# Reading an antibody interface with a bacterial histidine phosphatase family protein

The target is a bacterial histidine phosphatase family protein: MIQEILLIRHGEPVPDRKTPLALRNLCAWLAEYDAGGIIPPAAPPLSLSAEELSRYFPVASPLFRTTASLAILGITPRAIVDELHEAVLPLFSPALLMPVKLPPMWWVTAFRLLWLAGGGKSVPSVAQVRGRAQCAAQILSDYAQEHGAVLVMAHRIINHALRPALEQSGWRMTEKTHNSYWGMMRFTRDAPHR

The starting antibody Fv, with heavy and light chains each numbered sequentially: VH: QVQLVQSGAEVKKPGASVKVSCKASGYEFAYFSIHWVRQAPGQGLEWMGYIRPYDGDTKYNEKFRGKATMTSDTSASTAYMELSSLRSDDTAVYYCARGYSGSGYLSYWGQGTTVTVSS VL: DIVMTQSPSTLSASVGDRVTITCKASQDINNKLAWYQQKPGKAPKLLISDASILRSGVPSRFSGSGSGTEFTLTISSLQPDDFATYFCQQYYSEPYTFGQGTKLEIK

The predicted pose of the binder on its target:
């Protein structure tokens, strides 16, 4: 029996990502990003129909933007997997930069690049995120063993880390659309003997 | 892995104060609120309030305003709750807990700190 | 303050039984309700959020339903590990409030 996992990145969050804001206001903007919901897409965001999606066991991360994205698809998640939360963004607050205005996504991108270079000792490292992804991959594999087909709504960084974790567990990526909002990766495997 | 580790049990006399600590690890401490929940012996759970360490924003259940003071030290990734003017009915287990941003449910809990107030 | 009332206060049941615990809110809280399990000497464990969404690592025999003012937690086939106290919690408005608890005991 062929088992499936679909990994999908949540839709585009509502808050304005382009209008410059001062660094001192970034934390409040991130709170709105987490709570503000998802912009409804103008066209169906996935190539799969509602009927095709109905055969999947739907799973979300604990962050609202994933359950809001599933709601746009008409789906209520059957489970929340805490290990699917996005890699935590370190917040850097140098005093000289606090009044400086940049688009929120420029702040986020800069802090994510510092994190990749080893910055942000107060948050989990890249290696620790990879370890969490291995735990998440096992949980998703167990759901796939139970349900056959699993649909996962999660995030950019954790989905990237999940790919090698799933491949190490015998999954093969058979389809990928893109890396932006609503981007999807499909994984398949033959059901393992217990 | 998110962990919340609380300070040890305390025995206090009426009129004293106590400060319970909650050391967090495995996430960006400043970004997530720490909630405090109490449980008196044989009783249910009572939400006491929260603190957001990034800007020190606090919210108290009015029942505990003036009794509890919540603070945090971001450099130590530690939240604190101080109880003042202790009375015997402040005897309880006190928990710190964390959820996800934008949610009010509590996914991660400390082990609890027993505070006993007796003469 | 929103009052959360659980029933029953104590429930005796045998392994394999289907059990249902109810929680009533004093006002409409939409789906902003969580269920927790607490064993003696331990911190509460989150089982269900948003009334019906199962948290990872929680056995599929647990399920939740309801909206508005009435909510249920159901254990479809009771296991020895399920004997504990169960709490509902609303997070629709501050102060967040818990039900008084339901102790699930072995018969």
């Amino acid at each position: 029996m062929i088992q499936e996992i679909l990994l999908i990145r949540h839709g585009e969050p509502v808050p304005d990502r382009k209008t410059p804001l001062a660094l001192r206001n970034l934390c409040a903007w991130l709170a709105e990003y987490d709570a503000g919901g998802i912009i409804p897409p103008a066209a169906p965001p996935l190539s799969l129909s509602a009927e095709e999606l109905s055969r999947y066991f739907p799973v979300a991360s604990p962050l609202f933007r994933t359950t809001a994205s599933l709601a746009i698809l008409g789906i209520t998640p059957r489970a929340i997997v805490d290990e699917l939360h996005e890699a935590v963004l370190p917040l850097f607050s140098p005093a000289l930069l606090m009044p400086v205005k940049l688009p929120p996504m420029w702040w986020v991108t800069a802090f994510r690049l510092l994190w990749l270079a080893g910055g942000g000792k107060s948050v989990p490292s890249v290696a620790q995120v990879r370890g969490r992804a291995q735990c998440a991959a096992q949980i998703l594999s167990d759901y796939a063993q139970e349900h056959g087909a699993v649909l996962v709504m999660a995030h950019r960084i954790i989905n990237h880390a999940l790919r090698p974790a799933l491949e190490q567990s015998g999954w093969r990526m058979t389809e990928k659309t893109h890396n932006s909002y609503w981007g999807m990766m499909r994984f398949t495997r033959d059901a393992p003997h217990r | 892995q998110v962990q919340l580790v609380q300070s040890g049990a305390e025995v206090k006399k009426p009129g004293a104060s106590v400060k319970v600590s909650c050391k967090a690890s495995g996430y960006e401490f400043a970004y997530f609120s720490i909630h405090w929940v109490r449980q008196a012996p044989g009783q249910g759970l009572e939400w006491m309030g929260y603190i957001r360490p990034y800007d020190g924003d606090t919210k108290y259940n009015e029942k505990f305003r003036g009794k509890a003071t919540m603070t945090s030290d971001t450099s130590a990734s530690t939240a604190y709750m101080e109880l003042s003017s202790l009375r015997s009915d402040d005897t309880a287990v006190y928990y710190c807990a964390r959820g996800y941003s934008g949610s009010g449910y509590l996914s991660y809990w400390g082990q609890g700190t027993t505070v006993t107030v007796s003469s | 303050d929103i009052v959360m009332t659980q029933s029953p206060s104590t429930l005796s049941a045998s392994v394999g039984d289907r059990v249902t615990i109810t929680c009533k809110a004093s006002q409409d809280i939409n789906n902003k309700l969580a269920w927790y399990q607490q064993k003696p000497g331990k911190a509460p464990k989150l089982l269900i959020s948003d009334a019906s969404i199962l948290r990872s690592g929680v056995p599929s025999r647990f399920s939740g339903s309801g909206s508005g003012t009435e909510f249920t937690l159901t254990i479809s086939s009771l296991q020895p590990d399920d004997f504990a106290t169960y709490f509902c919690q609303q997070y629709y408005s501050e102060p967040y409030t818990f039900g008084q608890g339901t102790k699930l005991e072995i018969k």

All structures and binding outcomes here are computational estimates, and none has been measured.

## CDR-H3 and CDR-L2 around target Asp82

What does heavy Ser107Thr do in CDR-H3?

Prediction: The candidate ranks better and becomes the baseline. Threonine keeps the hydroxyl and adds a methyl group, but like serine it only grazes target Asp82. Elsewhere, heavy Tyr31 gains packing against target Ala31 and a hydrogen bond to its backbone, so the benefit may be indirect.

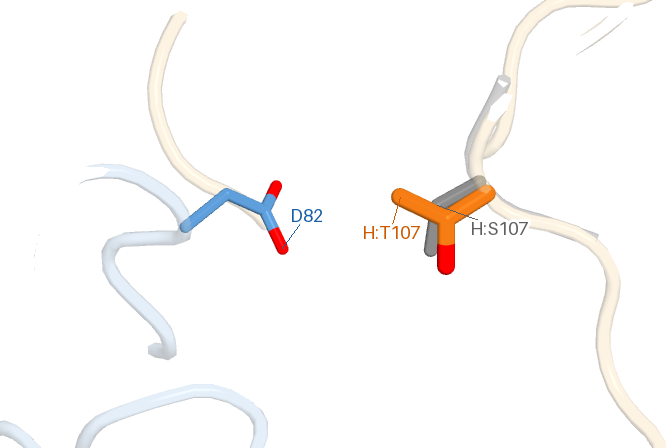
Heavy Ser107Thr beside target Asp82, with the old side chain in gray, the new one in orange and the target in blue. These views use one predicted model apiece and draw its polar contacts as dashes; the text goes by what most predictions agree on, which may be fewer bonds.

How does light Ser56Tyr fare in CDR-L2?

Prediction: It ranks far worse. The serine lies against target Val81, shares a backbone hydrogen bond with target Ile80, and also bonds to target Glu83 and the Asp82 backbone. With tyrosine, the complex cannot be modelled reliably. A large ring probably does not fit where the two backbones run so close.

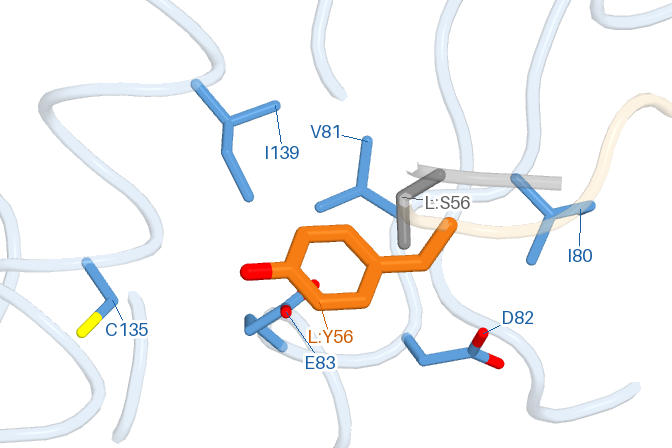
Light Ser56Tyr laid onto the baseline's pose, near target Ile80, Val81, Asp82 and Glu83.

## The heavy chain's CDR-H2 and CDR-H1

What happens with heavy Arg52Phe in CDR-H2?

Prediction: The calculation strongly disfavors it. The arginine has no consistent contact with the target, yet the candidate yields no dependable binding geometry. Contacts do not explain this, though the arginine might support the antibody's own loop structure.

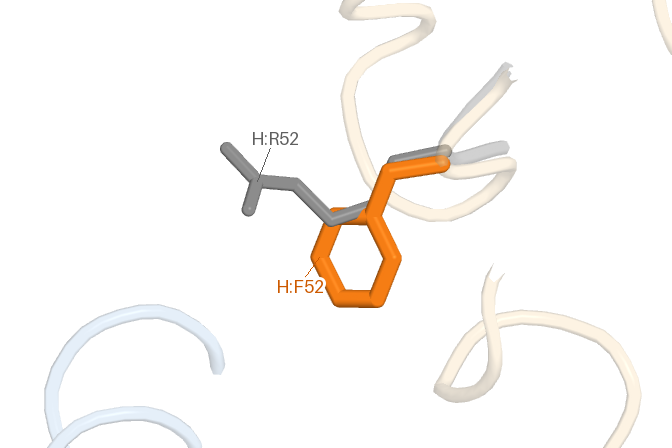
Heavy Arg52Phe, with no target residue near enough to draw.

And heavy Glu28Met in CDR-H1?

Prediction: This one ranks worse. Glutamate hydrogen-bonds to target Ser122 and the Leu91 backbone while resting against target Leu91 and Val123. Methionine retains only the Leu91 packing, and heavy Tyr31 loses its bond to the target Ala31 backbone. Hydrophobic contact alone seems a poor substitute for the polar links.

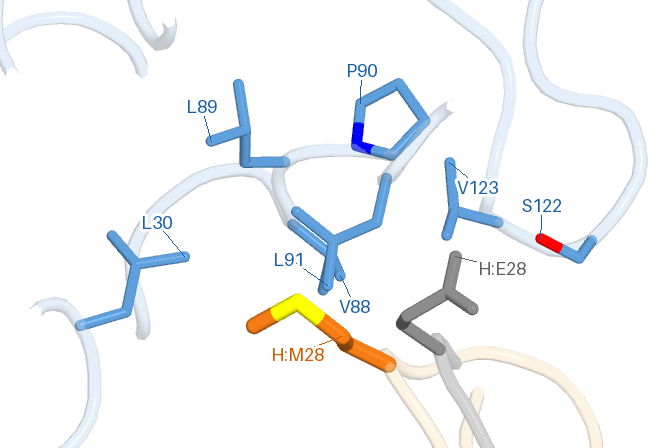
Heavy Glu28Met among target residues including Leu91, Ser122 and Val123.

## CDR-H3 and the target's Pro62 region

What comes of combining heavy Tyr100Met, heavy Tyr108Thr and light Leu54Gln?

Prediction: Together they rank far worse. In the baseline's CDR-H3, Tyr100 leans on target Pro62 and Leu63, while Tyr108 just reaches target Asp82. Light Leu54 forms backbone hydrogen bonds with target Arg78 and Ile80. The candidate has no trustworthy placement on the target. Lost aromatic packing is a plausible cause, but no single edit can be blamed.

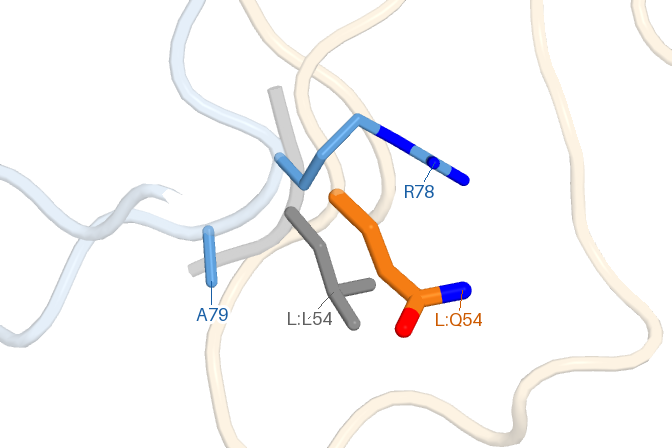
Light Leu54Gln, one of the combined edits, near target Arg78 and Ala79.

How do heavy Ser33Asn, Ile34Met and Ser103Arg perform together?

Prediction: The combination is favored, and all three edits enter the baseline. Heavy positions 33 and 34, in CDR-H1, make no lasting target contact before or after. Neither does heavy Ser103 in CDR-H3, but the longer arginine reaches target Phe64 and hydrogen-bonds to target Thr67 and the Pro62 backbone. Arginine suits such mixed surfaces, offering both packing and hydrogen-bond donors, although this candidate does not isolate its contribution.

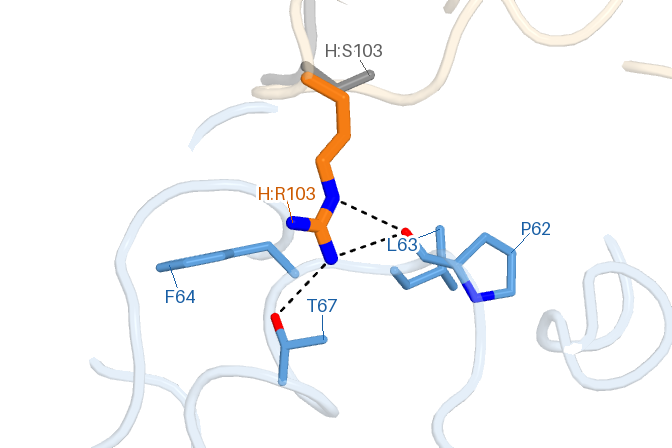
Heavy Ser103Arg with target Pro62, Leu63, Phe64 and Thr67.

## The light chain loops

What is the effect of light Leu54Tyr in CDR-L2?

Prediction: It ranks worse. The backbone bonds to target Arg78 and Ile80 survive, and the ring adds packing against target Ala79. However, light Ser56 loses a hydrogen bond to target Asp82, and heavy Tyr31 loses its bond to the target Ala31 backbone. Making room for the ring may shift the wider interface.

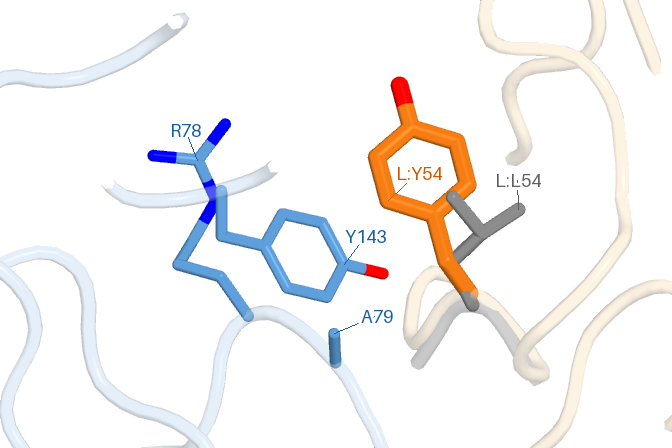
Light Leu54Tyr alongside target Arg78, Ala79 and Tyr143.

Where does light Asn30Asp in CDR-L1 land?

Prediction: The ranking is about the same, and the baseline keeps asparagine. Neither residue engages the target steadily, which may be why the added charge matters little. Heavy Glu28 loses its packing against target Pro90 at no evident cost.

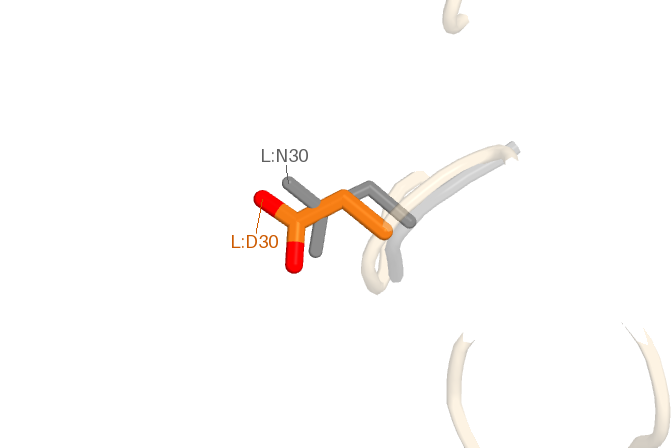
Light Asn30Asp, with no target residue within drawing range.

What about light Ser56Met in CDR-L2?

Prediction: It is heavily disfavored. Serine's hydrogen bonds to target Ile80, Asp82 and Glu83 give way to a complex too uncertain to interpret. Methionine is flexible and tyrosine is rigid, but both are much larger than serine, which suggests that space is the constraint.

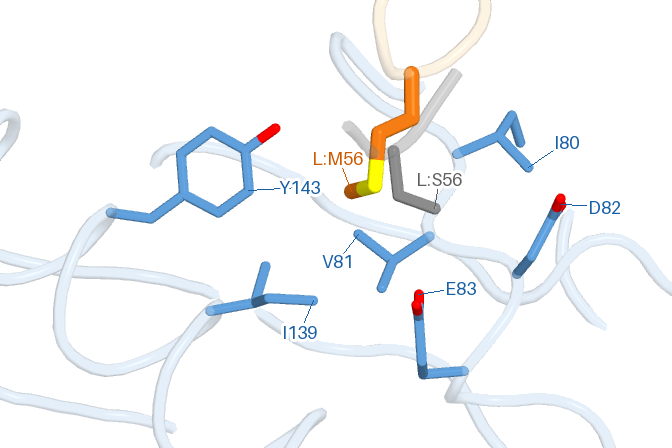
Light Ser56Met near target Ile80 through Glu83, Ile139 and Tyr143.

## Side chains of CDR-H3

How does the calculation treat heavy Tyr100Thr?

Prediction: The candidate ranks far worse. Tyrosine covers target Pro62 and Leu63, whereas threonine produces no convincing bound arrangement. Both carry a hydroxyl, so the ring's reach and broad surface are probably what is missing.

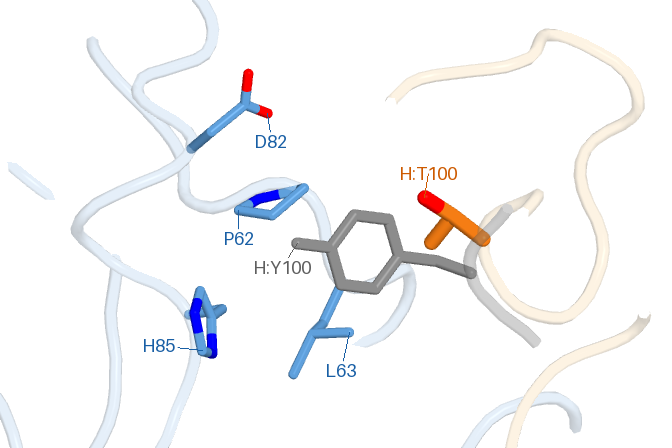
Heavy Tyr100Thr with target Pro62, Leu63, Asp82 and His85.

What follows from heavy Tyr54Met, Tyr100Leu and Ser101Met together?

Prediction: The calculation strongly disfavors the set. In the baseline, heavy Tyr54 of CDR-H2 sits against target Cys27 and Ala28, heavy Tyr100 against target Pro62 and Leu63, and heavy Ser101 against target Asp34. The new side chains cannot be placed with confidence. Their effects are not separable, but the result fits a need for the ring at heavy position 100.

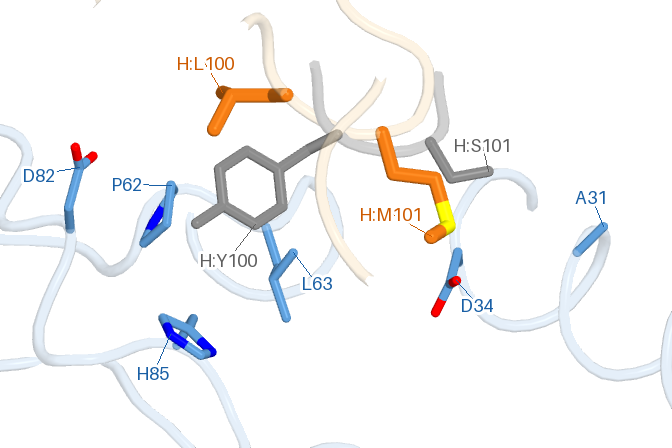
Heavy Tyr100Leu and Ser101Met near target Ala31, Asp34, Pro62 and Leu63.

What does heavy Arg103Val change?

Prediction: The ranking holds roughly level, and arginine stays in the baseline. Valine merely brushes target Phe64 and lacks the hydrogen bonds to target Pro62 and Thr67. Light Ser56 also loses a bond to target Asp82. The arginine's contacts thus appear dispensable, a reason for caution in crediting them with the earlier combined gain.

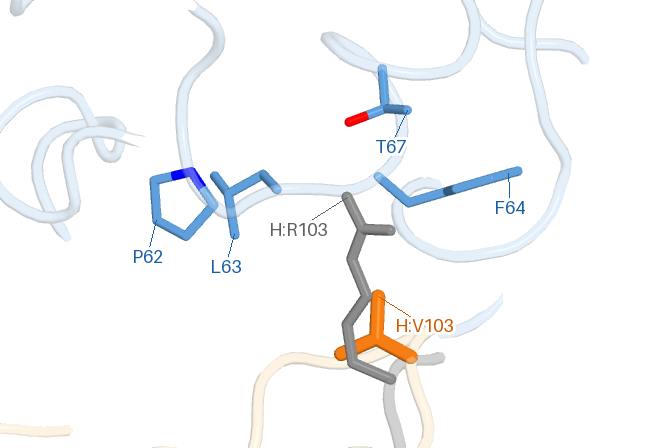
Heavy Arg103Val beside target Pro62, Leu63, Phe64 and Thr67.

## Charged positions in CDR-L2 and CDR-H1

How does light Arg55Ile compare with the baseline?

Prediction: It ranks better and is carried forward. Isoleucine keeps the packing against target Ile80 but gives up arginine's salt bridge to target Asp82, which now hydrogen-bonds to heavy Tyr100. Heavy Tyr31 gains packing with target Leu91, as does heavy Arg103 with target Thr67. Meanwhile, heavy Glu28 leaves target Pro90, and heavy Tyr31 and light Ser56 lose bonds to the target backbone at Ala31 and Asp82, respectively. A compact hydrophobic residue may suit this strand better, since a salt bridge does not always repay the cost of taking charges out of water.

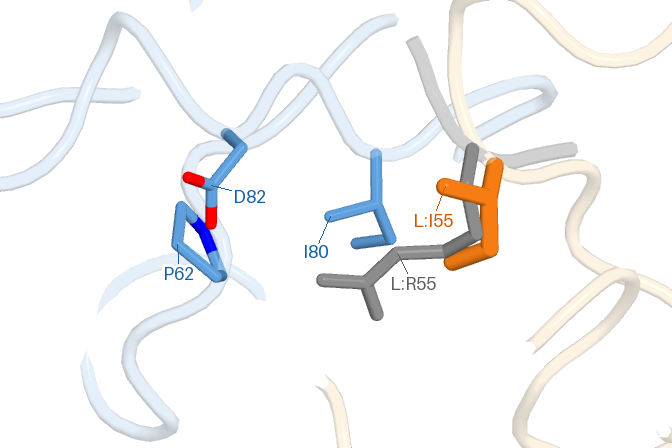
Light Arg55Ile with target Pro62, Ile80 and Asp82.

What is the result of heavy Glu28Arg?

Prediction: It ranks far worse. Glutamate touches target Leu91 and Val123 and hydrogen-bonds to target Ser122. Arginine instead bonds to the target backbone at Lys121, Ser122 and Val123, and lies along target Ser122 through Pro124. These new contacts do not explain the drop. Leaving target Leu91, or bringing positive charge near target Lys121, may contribute.

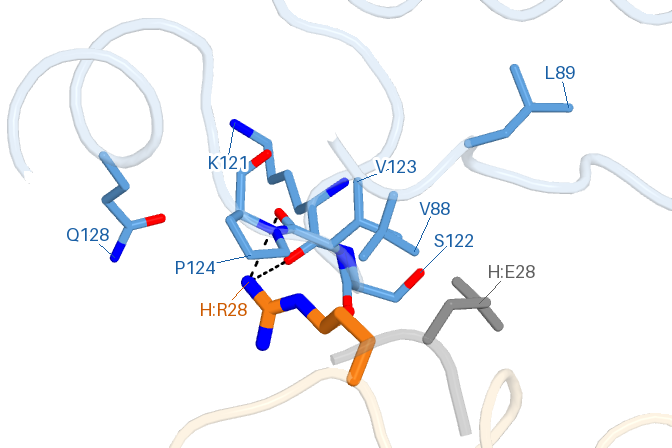
Heavy Glu28Arg near target Lys121, Ser122, Val123 and Pro124.

## What this target wants from a binder

The best design overall is: VH: QVQLVQSGAEVKKPGASVKVSCKASGYEFAYFNMHWVRQAPGQGLEWMGYIRPYDGDTKYNEKFRGKATMTSDTSASTAYMELSSLRSDDTAVYYCARGYSGRGYLTYWGQGTTVTVSS VL: DIVMTQSPSTLSASVGDRVTITCKASQDINNKLAWYQQKPGKAPKLLISDASILISGVPSRFSGSGSGTEFTLTISSLQPDDFATYFCQQYYSEPYTFGQGTKLEIK

It carries heavy Ser33Asn, Ile34Met, Ser103Arg and Ser107Thr, plus light Arg55Ile. It ranks far better than the start, and its interface is predicted with confidence.

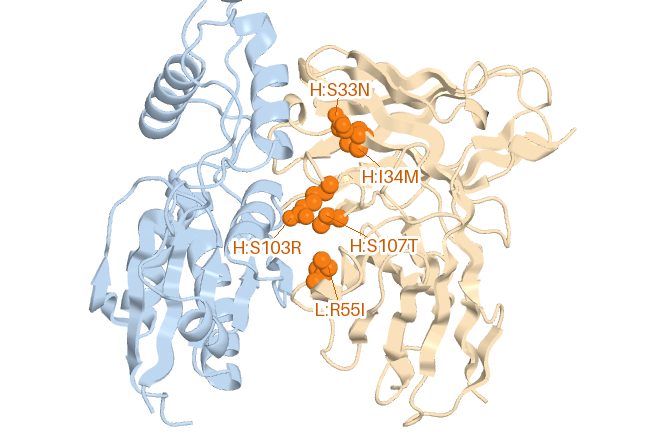
The whole final complex, with the target in pale blue, the binder in pale orange and side chains that differ from the start as orange spheres.

Along the target's Ile80 strand, the predictions favor close backbone pairing through light positions 54 and 56, with hydrophobic packing from light Ile53 and Ile55. They prefer small, polar serine to bulky residues at light 56, and leucine to tyrosine at light 54.

On the heavy chain, they favor aromatic Tyr100 against target Pro62 and Leu63, threonine over serine at 107, and glutamate over methionine or arginine at 28. Heavy Tyr31, Tyr54 and Ser101 cover the target's helical surface from Leu23 to Asp34, though none is edited alone. Heavy 103 accepts either arginine or valine.

The changes to avoid, by these predictions, are crowding light 56, removing the ring at heavy 100, reversing the charge at heavy 28, and replacing heavy Arg52 with phenylalanine, even though that arginine has no steady hold on the target.